Recognition of a CheY-like receiver domain by a helical minibinder

A phenylalanine lies at the middle of this site, on a helix that also presents methionines, arginines and a histidine, beside a loop containing prolines. The site belongs to the CheY-like receiver domain of a Thermodesulfobacteriota response regulator, a protein that also has AAA-type ATPase and DNA-binding domains. All structures and binding effects here come from computational prediction, not laboratory measurement.

Target sequence: MSARTILIIEDEMHMRRFLGTLFEMAGFEPLLARNGEEGIKAARTRKPGIILLDMMMPRQGGLVTYRQLKTEPDLAAIPVVVLSGVPRDTALHALPMLSAIHGFPLSEPEAYLEKPPKPDELVPLIERIMLERDAARAGNNTLPAP

Starting binder sequence: MDELYRLLRENLDPEEAEEIIAEIERIKSPVIQKHLYKSIKYYVEFSPGSNKAFFAEFVRRLMRNFAEFDEEEEEEER

Co-folded model of the target and the binder:
């Protein structure tokens, strides 16, 4: 019920701290990761309610991190919102290629936002996704019908 | 830094702006000051509205958050 933890995977310090502060003020517990390796480790340890992923990270690319998040069974159910500096169509066309190359289907992210994100758009989007996820989890843990 | 202080003075009540500026001037790390400036500039550019109280709270929390995580991240960002 109080799982308002958001994992922010972003390599630029000013953006990572900006997002962390923004979501802290919105009532989340921010977890900050500087790259995909830190992000995966934090996701495994803390099981956040939602992940905000910068798709264009240079060391461990955002697509690779996304694949890892969605193929690891304990992590696959965590909603992922993608931030990217490339047009949406370009980023989303890469998902089918990764699926074909790895032989594993990858679902689309919960949402895709082009950088720079506006706080007034980003925070309500994240809150909406969390509410929808919480409602689905409540149904899964109790009677399936209201 | 002149631009950062101008942004703070334009978007905060005068007493609060000067309190925050004094806190920023006590930060010894140029790397942290640079990233603080970038974050505040981004907020001013892309946040709607001019709610001074919310902006002041954002800046104060941002400064605390930089202080809590600065040593490893500062080394990475150099």
């Amino acid at each position: 019920m109080s799982a308002r933890t958001i994992l922010i995977i972003e390599d630029e310090m000013h953006m990572r701290r900006f997002l962390g502060t923004l979501f802290e003020m919105a009532g989340f517990e921010p977890l900050l990761a500087r790259n995909g390796e830190e992000g995966i480790k934090a996701a495994r340890t803390r099981k956040p309610g939602i992940i905000l992923l910068d798709m264009m990270m240079p060391r461990q690319g955002g697509l690779v991190t996304y694949r890892q998040l969605k193929t690891e069974p304990d992590l696959a159910a965590i909603p992922v919102v993608v931030l990217s500096g490339v047009p949406r169509d370009t980023a989303l066309h890469a998902l089918p290629m990764l699926s074909a190359i790895h032989g594993f289907p990858l679902s689309e992210p919960e949402a895709y936002l082009e950088k720079p994100p506006k706080p007034d758009e980003l925070v309500p989007l994240i809150e909406r996704i969390m509410l929808e996820r919480d409602a689905a989890r409540a149904g899964n843990n109790t009677l399936p019908a209201p | 830094m002149d631009e950062l202080y101008r942004l703070l003075r334009e978007n905060l009540d005068p007493e609060e702006a000067e309190e925050i500026i004094a806190e920023i001037e006590r930060i010894k790390s140029p790397v942290i000051q640079k990233h603080l400036y970038k974050s505040i500039k981004y907020y001013v550019e892309f946040s709607p509205g001019s709610n001074k109280a919310f902006f002041a709270e954002f800046v104060r929390r941002l400064m605390r958050n930089f202080a809590e995580f600065d040593e490893e991240e500062e080394e990475e960002e150099r």

The 78-residue binder meets the target mainly through its third, fourth and fifth helices. Every replacement is made in the binder, and each variant is built on the incumbent, the best design so far.

The first variant combines K38R and E77S. Binder Lys38 rests on target His14, while binder Glu77 touches target Met13 and forms a salt bridge with Arg16. Predicted affinity decreases, and the starting design remains the incumbent. Arg38 still rests on His14 and Ser77 on Met13, but the salt bridge is gone. Losing that charge pair is a plausible cause, although the arginine may contribute.

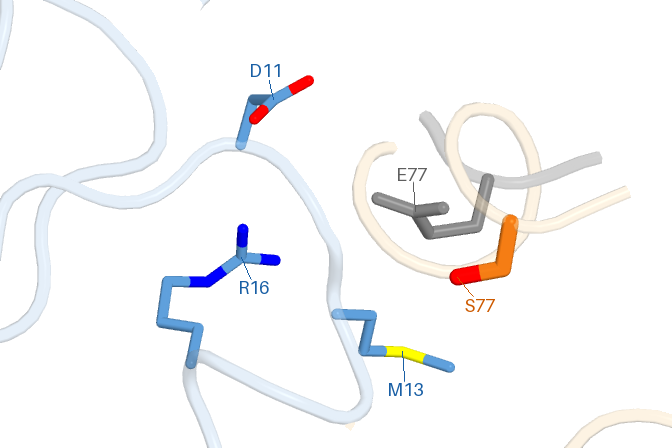
E77S beside target Asp11, Met13 and Arg16, with the old side chain gray, the new one orange and target residues blue. Each close-up shows one of several predicted models, with close polar atoms joined by dashes; only those that persist from model to model count as bonds in the text.

F46S and F69W replace binder phenylalanines that lie against target Pro116 and Arg17, respectively. The modelled affinity comes out about even, and neither is kept. Trp69 retains the Arg17 contact, whereas Ser46 only grazes target Phe18 and the loop from Pro117 to Pro119. The ring at position 46 appears dispensable, unless the tryptophan compensates for it.

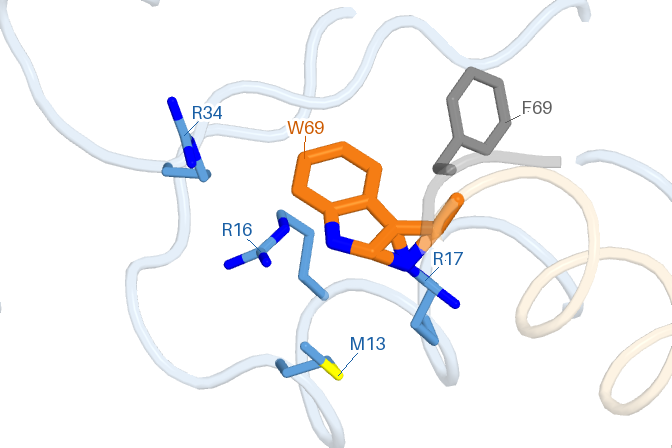
F69W with target Met13, Arg16, Arg17 and Arg34.

Next come F58N, N65L and E76R. Binder Phe58 sits among target Phe18, Thr21, Leu22 and Met25. Binder Asn65 hydrogen-bonds to target Thr21 and Glu24 and has a backbone hydrogen bond with Arg17, and binder Glu76 pairs with target Arg34. The predicted hold loosens sharply, and the variant is discarded. No reliable bound arrangement emerges. A polar amide in a hydrophobic patch, lost side-chain hydrogen bonds and a reversed charge could each be responsible.

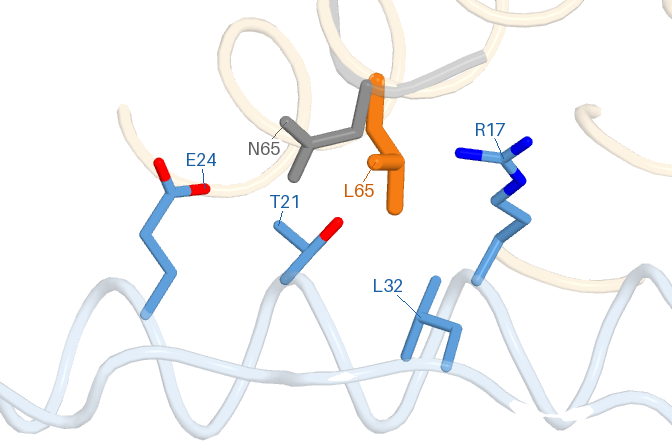
N65L, with the variant laid onto the earlier design's pose, near target Arg17, Thr21, Glu24 and Leu32.

S39V removes a binder serine that hydrogen-bonds to the backbone of target His14, and F58L replaces the ring in the hydrophobic patch. Carrying both, the binder is predicted to bind about as well as the incumbent, which stays. Val39 packs against target His14 and Phe18. Leu58 keeps Phe18, Thr21 and Met25, while binder Phe54 takes over the contact with Leu22. Other contacts shift, and binder Asn65 loses its bond to target Glu24. Neighbors seem able to cover for a somewhat smaller hydrophobe at position 58.

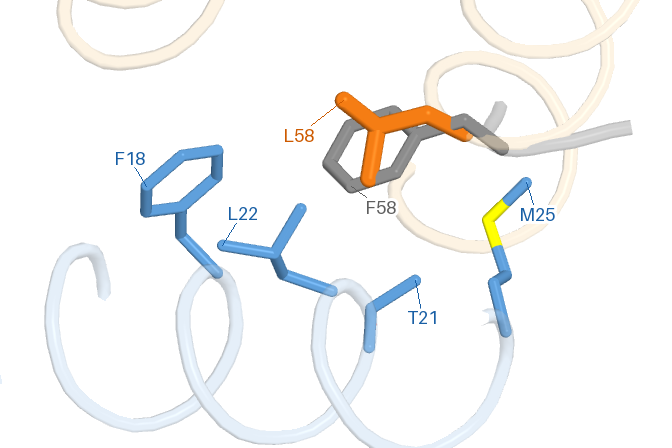
F58L among target Phe18, Thr21, Leu22 and Met25.

E57R, N65D and E76A alter a binder glutamate lying on target Met25, the asparagine bonded to target Thr21 and Glu24, and the partner of target Arg34. Computed affinity falls far below the incumbent's, and the variant is dropped. Its position on the target is uncertain. Aspartate lacks asparagine's donor group and would put a negative charge near Glu24, while alanine cannot form a salt bridge, but the blame cannot be divided.

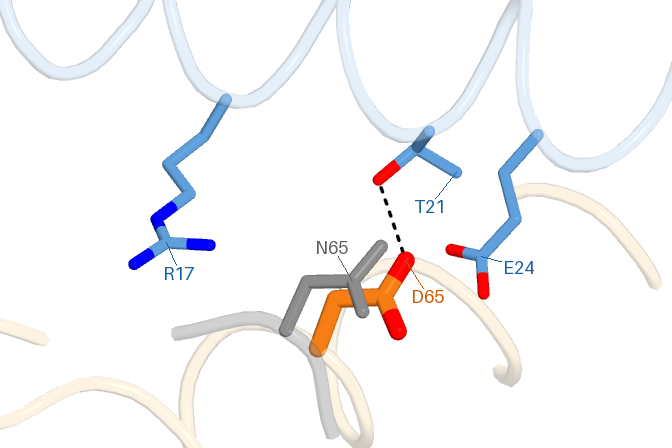
N65D with target Arg17, Thr21 and Glu24.

E57R appears again, now with S39A, so the residues exchanged are those touching target Met25 and the His14 backbone. The predicted affinity comes out ahead, and this variant becomes the incumbent. Ala39 packs against target His14 and Phe18, while Arg57 only brushes Met25. A small nonpolar group may suit position 39, and alanine favors helices, though either replacement could supply the gain. Arg57 alone is now an unlikely explanation for the preceding loss.

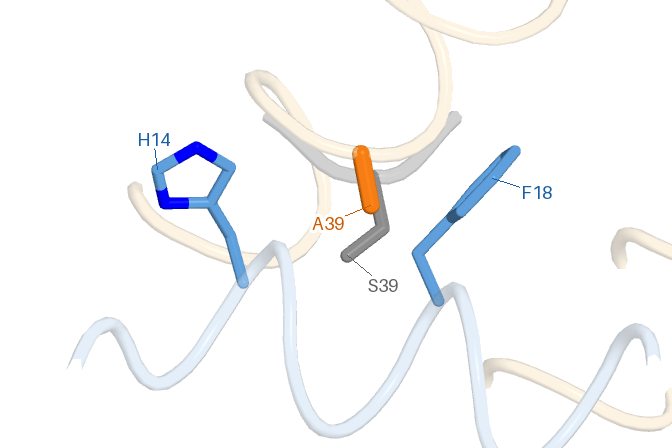
S39A beside target His14 and Phe18.

K34E changes a binder lysine with no lasting target contact, and F46Q changes the ring on target Pro116. The modelled hold is essentially unchanged, and neither is adopted. Glu34 also stays clear of the target, and Gln46 keeps the Pro116 contact, although some packing lapses elsewhere. Again, position 46 does not seem to need an aromatic residue.

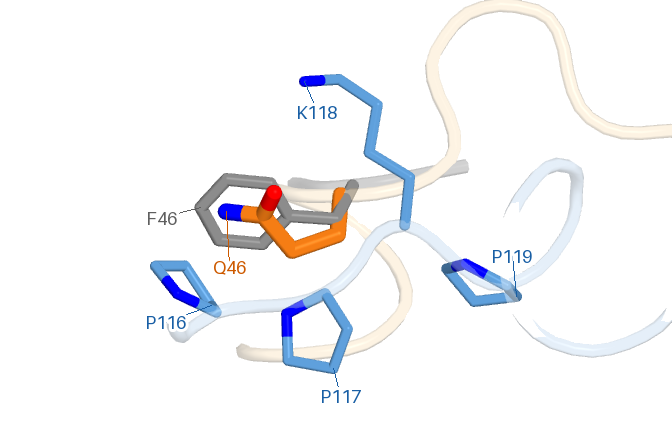
F46Q beside target Pro116, Pro117, Lys118 and Pro119.

H35Y and R64K follow. Binder His35 lies against target Met13 and His14, and in this incumbent binder Arg64 forms a salt bridge with target Glu24. The variant is predicted to be a much weaker binder and is set aside. Tyr35 touches the same residues, but Lys64 makes no persistent contact, and binder Asn65 loses its backbone bond with target Arg17. The larger ring may displace the binder, or lysine may be a poor substitute for arginine's longer reach.

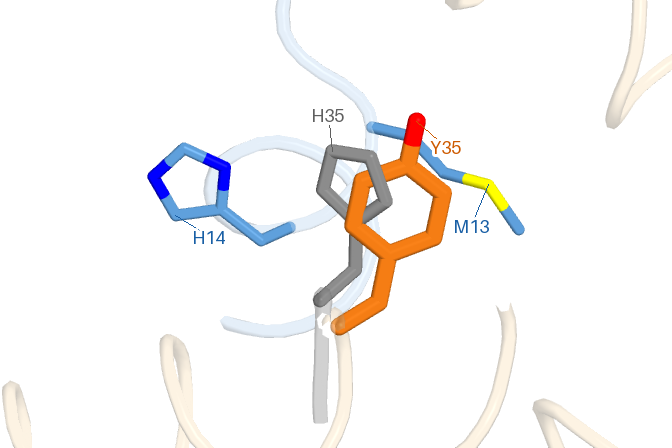
H35Y against target Met13 and His14.

F58Y, N65Q and E77F change the binder's ring in the hydrophobic patch, its asparagine at target Thr21 and Glu24, and a glutamate that now only skims target Met13. Predicted affinity decreases steeply, so the incumbent stands. The model finds no dependable placement. Tyrosine may push a hydroxyl into nonpolar surroundings, glutamine may overshoot asparagine's partners, and phenylalanine removes an acid near the target's arginines.

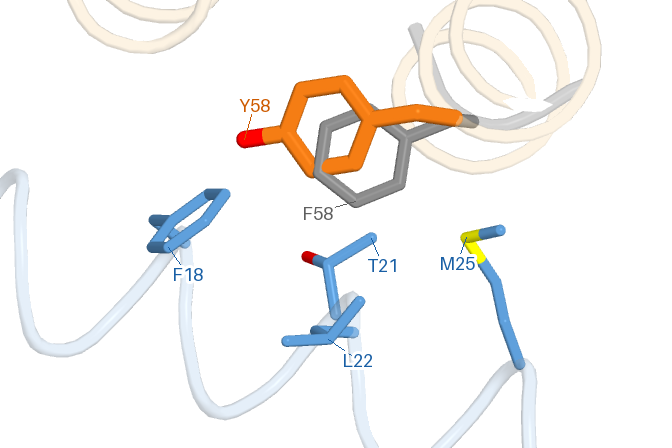
F58Y with target Phe18, Thr21, Leu22 and Met25.

Another variant joins F54M, R64L and F66L. Binder Phe54 covers target Met25, binder Arg64 pairs with target Glu24, and binder Phe66 spans target Met13 and Arg17. Its computed affinity comes out far behind, and nothing is retained. Met54 hardly reaches Met25, Leu64 has no stable contact, and Leu66 keeps only Arg17. Thinner packing at both ends of the target helix and the missing salt bridge probably add up.

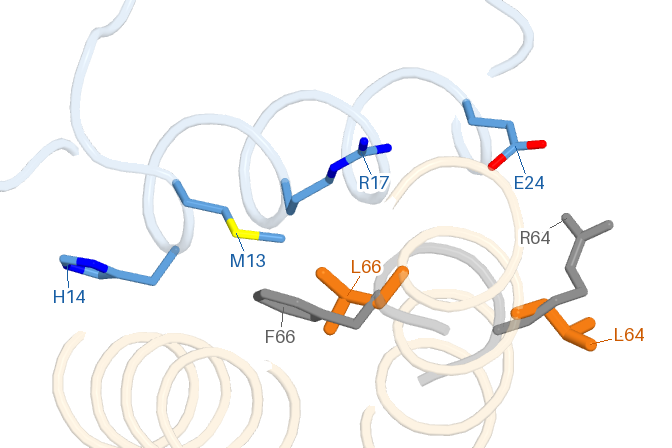
F66L and R64L with target Met13, His14, Arg17 and Glu24.

L62I and E76S replace a binder leucine resting on target Arg17 and Thr21 and a glutamate now bridging target Arg16 and Arg34. The predicted hold loosens, and the incumbent is kept. Ile62 adds a contact with target Phe18, but Ser76 offers only a hydrogen bond to Arg34, and binder Asn65 loses its backbone bond with Arg17. The lost charge pairing may outweigh the added packing, or isoleucine's branch near the backbone may unsettle the helix.

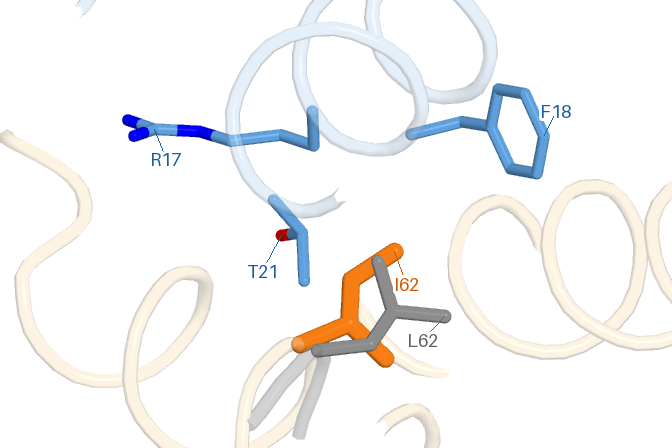
L62I beside target Arg17, Phe18 and Thr21.

H35N changes the binder histidine on target Met13 and His14, and F69Q changes a loop residue that no longer touches the target consistently. Carrying these, the binder is predicted to bind more strongly, and it becomes the incumbent. Asn35 preserves the packing and adds a hydrogen bond to the His14 backbone, while Gln69 just reaches target Arg17. The new bond is the likeliest benefit, though it is not tested alone.

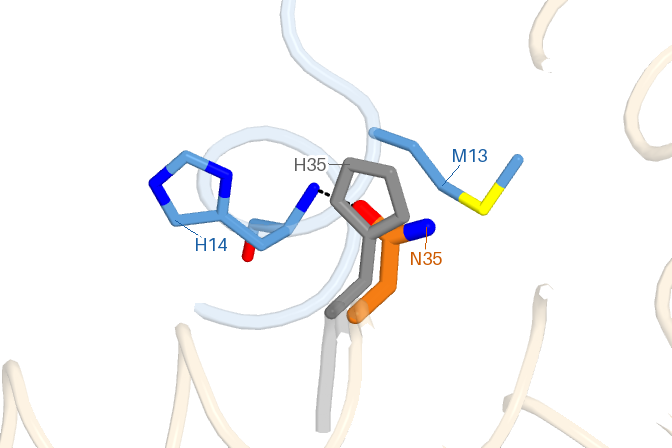
H35N against target Met13 and His14.

Y5I, Y42L and F46Q arrive together. Binder Tyr5 has no regular target contact. Binder Tyr42 packs against target Met15, Phe18, Pro116 and Pro117 and hydrogen-bonds to the Pro117 backbone, and binder Phe46 touches Pro116. Predicted affinity increases, and all three pass into the new incumbent. Ile5 remains off the interface, Leu42 keeps just Met15 and Phe18, and Gln46 extends along target Pro116, Pro117 and Lys118. Since F46Q brought no gain with Tyr42 present, the smaller leucine may let glutamine settle against the loop. An indirect effect of Ile5 is also possible.

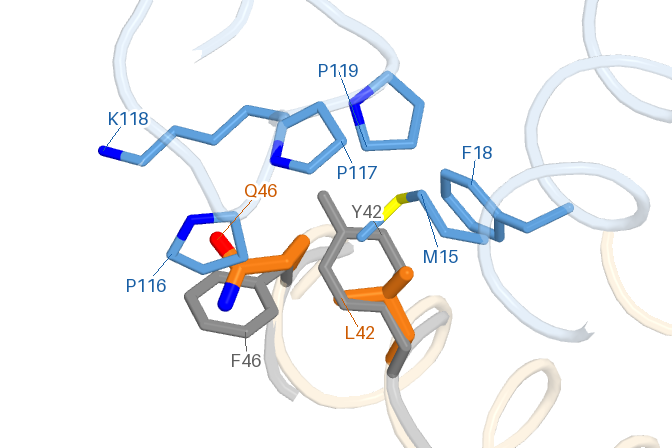
Y42L and F46Q with target Met15, Phe18 and the loop from Pro116 to Pro119.

Q46M, F54I and L62Y replace the binder's glutamine on that loop, its ring on target Met25 and its leucine on target Arg17 and Thr21. The modelled affinity comes out far behind, and the variant is dropped. Met46 touches target Phe18, Pro116, Pro117 and Pro119, Ile54 scarcely meets Met25, and Tyr62 keeps leucine's partners. Binder Asp70 gains a salt bridge with target Arg17, but binder Asn35 loses its hydrogen bond and binder Phe58 leaves target Leu22. Bulk at position 62 and poorer cover at 54 may shift the whole interface.

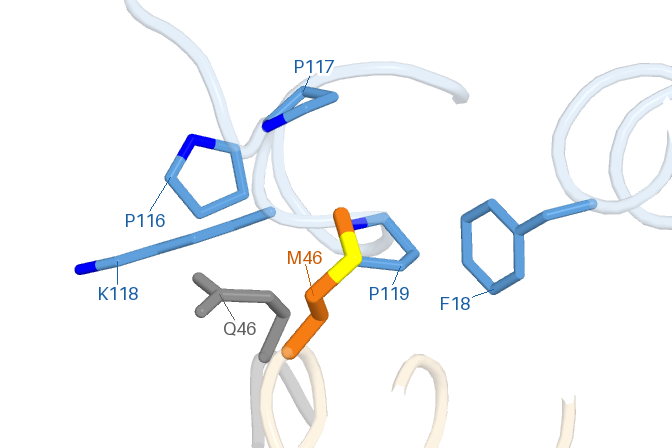
Q46M with target Phe18 and the loop from Pro116 to Pro119.

E25K changes a binder glutamate without steady target contact, N35Q lengthens the amide at target Met13 and His14, and R57E restores the original residue beside target Met25. The predicted hold is about the same, so the incumbent stays. Lys25 makes no lasting contact, Gln35 keeps both the packing and the backbone hydrogen bond, and Glu57 lies on Met25. Either amide seems to serve at position 35, and the charge at 57 appears to matter little.

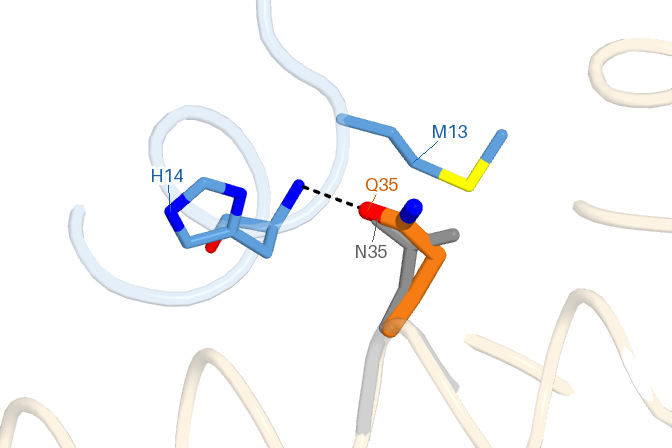
N35Q against target Met13 and His14.

N35H, R57I and F58V change the binder's hydrogen-bonding amide at target His14, its arginine on target Met25 and its ring in the hydrophobic patch. This binder is expected to be far weaker than the incumbent and is discarded. It has no well-defined bound position. Histidine at 35 was compatible with docking earlier, so suspicion falls more on valine, which may underfill the patch, and on two adjacent beta-branched residues in a helix.

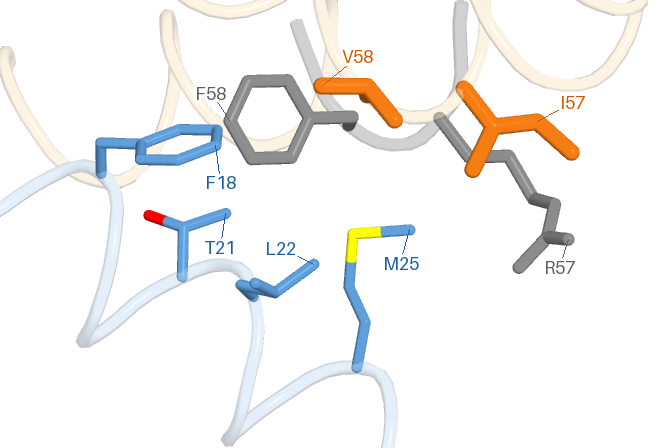
F58V and R57I with target Phe18, Thr21, Leu22 and Met25.

Q46Y and E72Y put tyrosines in place of the binder's glutamine on the target's proline loop and a glutamate paired with target Arg34. Computed affinity decreases, and neither is kept. Tyr46 touches target Pro116 and Lys118 but not Pro117, and Tyr72 has no stable contact. Binder Gln69 gains a hydrogen bond to target Arg17, which apparently fails to offset the lost salt bridge or the altered fit at the loop.

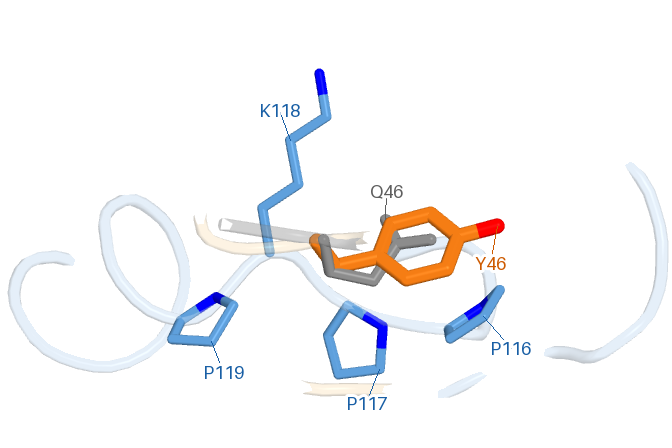
Q46Y beside target Pro116, Pro117, Lys118 and Pro119.

Q46Y is also paired with F66E, which replaces the binder ring spanning target Met13 and Arg17. The predicted affinity comes out far behind, and the incumbent stands. No trustworthy complex is obtained. Because the previous variant carries Tyr46 and still docks, Glu66 is the likelier cause. This position seems to need nonpolar cover despite the nearby arginine.

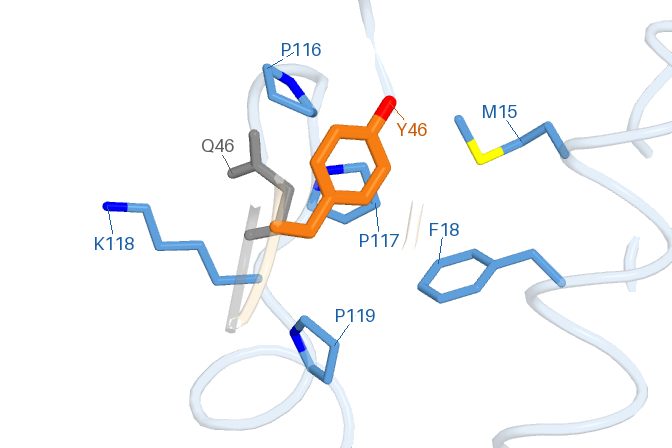
Q46Y with target Met15, Phe18 and the loop from Pro116 to Pro119.

The best design overall carries Y5I, H35N, S39A, Y42L, F46Q, E57R and F69Q. It is predicted to bind far better than the starting design, and its interface is modelled with confidence.

Final binder sequence: MDELIRLLRENLDPEEAEEIIAEIERIKSPVIQKNLYKAIKLYVEQSPGSNKAFFARFVRRLMRNFAEQDEEEEEEER

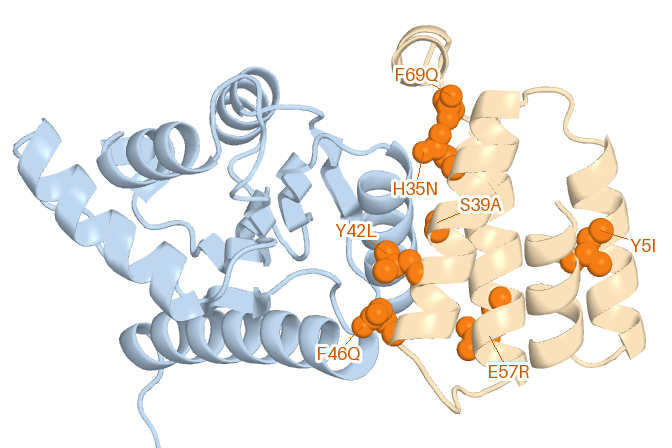
The whole final complex, with the target pale blue, the binder pale orange and side chains that differ from the start as orange spheres.

The predictions favor hydrophobic cover along the target helix: binder Phe58 over target Phe18, Thr21, Leu22 and Met25, flanked by binder Phe54 and Leu62, with binder Phe66 on target Met13 and Arg17. Leucine is tolerated at 58 alongside Val39, whereas variants with asparagine, tyrosine or valine there fare badly, as do those replacing Phe54 or Phe66. On the binder's third helix, the predictions favor an amide at 35 for the target's His14 backbone, alanine at 39, and leucine at 42 together with glutamine at 46 along the proline loop.

Around this core, the predictions favor keeping binder Asn65 for target Thr21 and Glu24, arginines at binder positions 61 and 64 near Glu24, and the fifth helix's glutamates facing target Arg16, Arg17 and Arg34. They argue against removing those acids, changing Asn65, or putting tyrosine at 35 or 62, while positions 57 and 69 seem permissive. Because every variant combines replacements, each of these preferences is an inference from the pattern as a whole.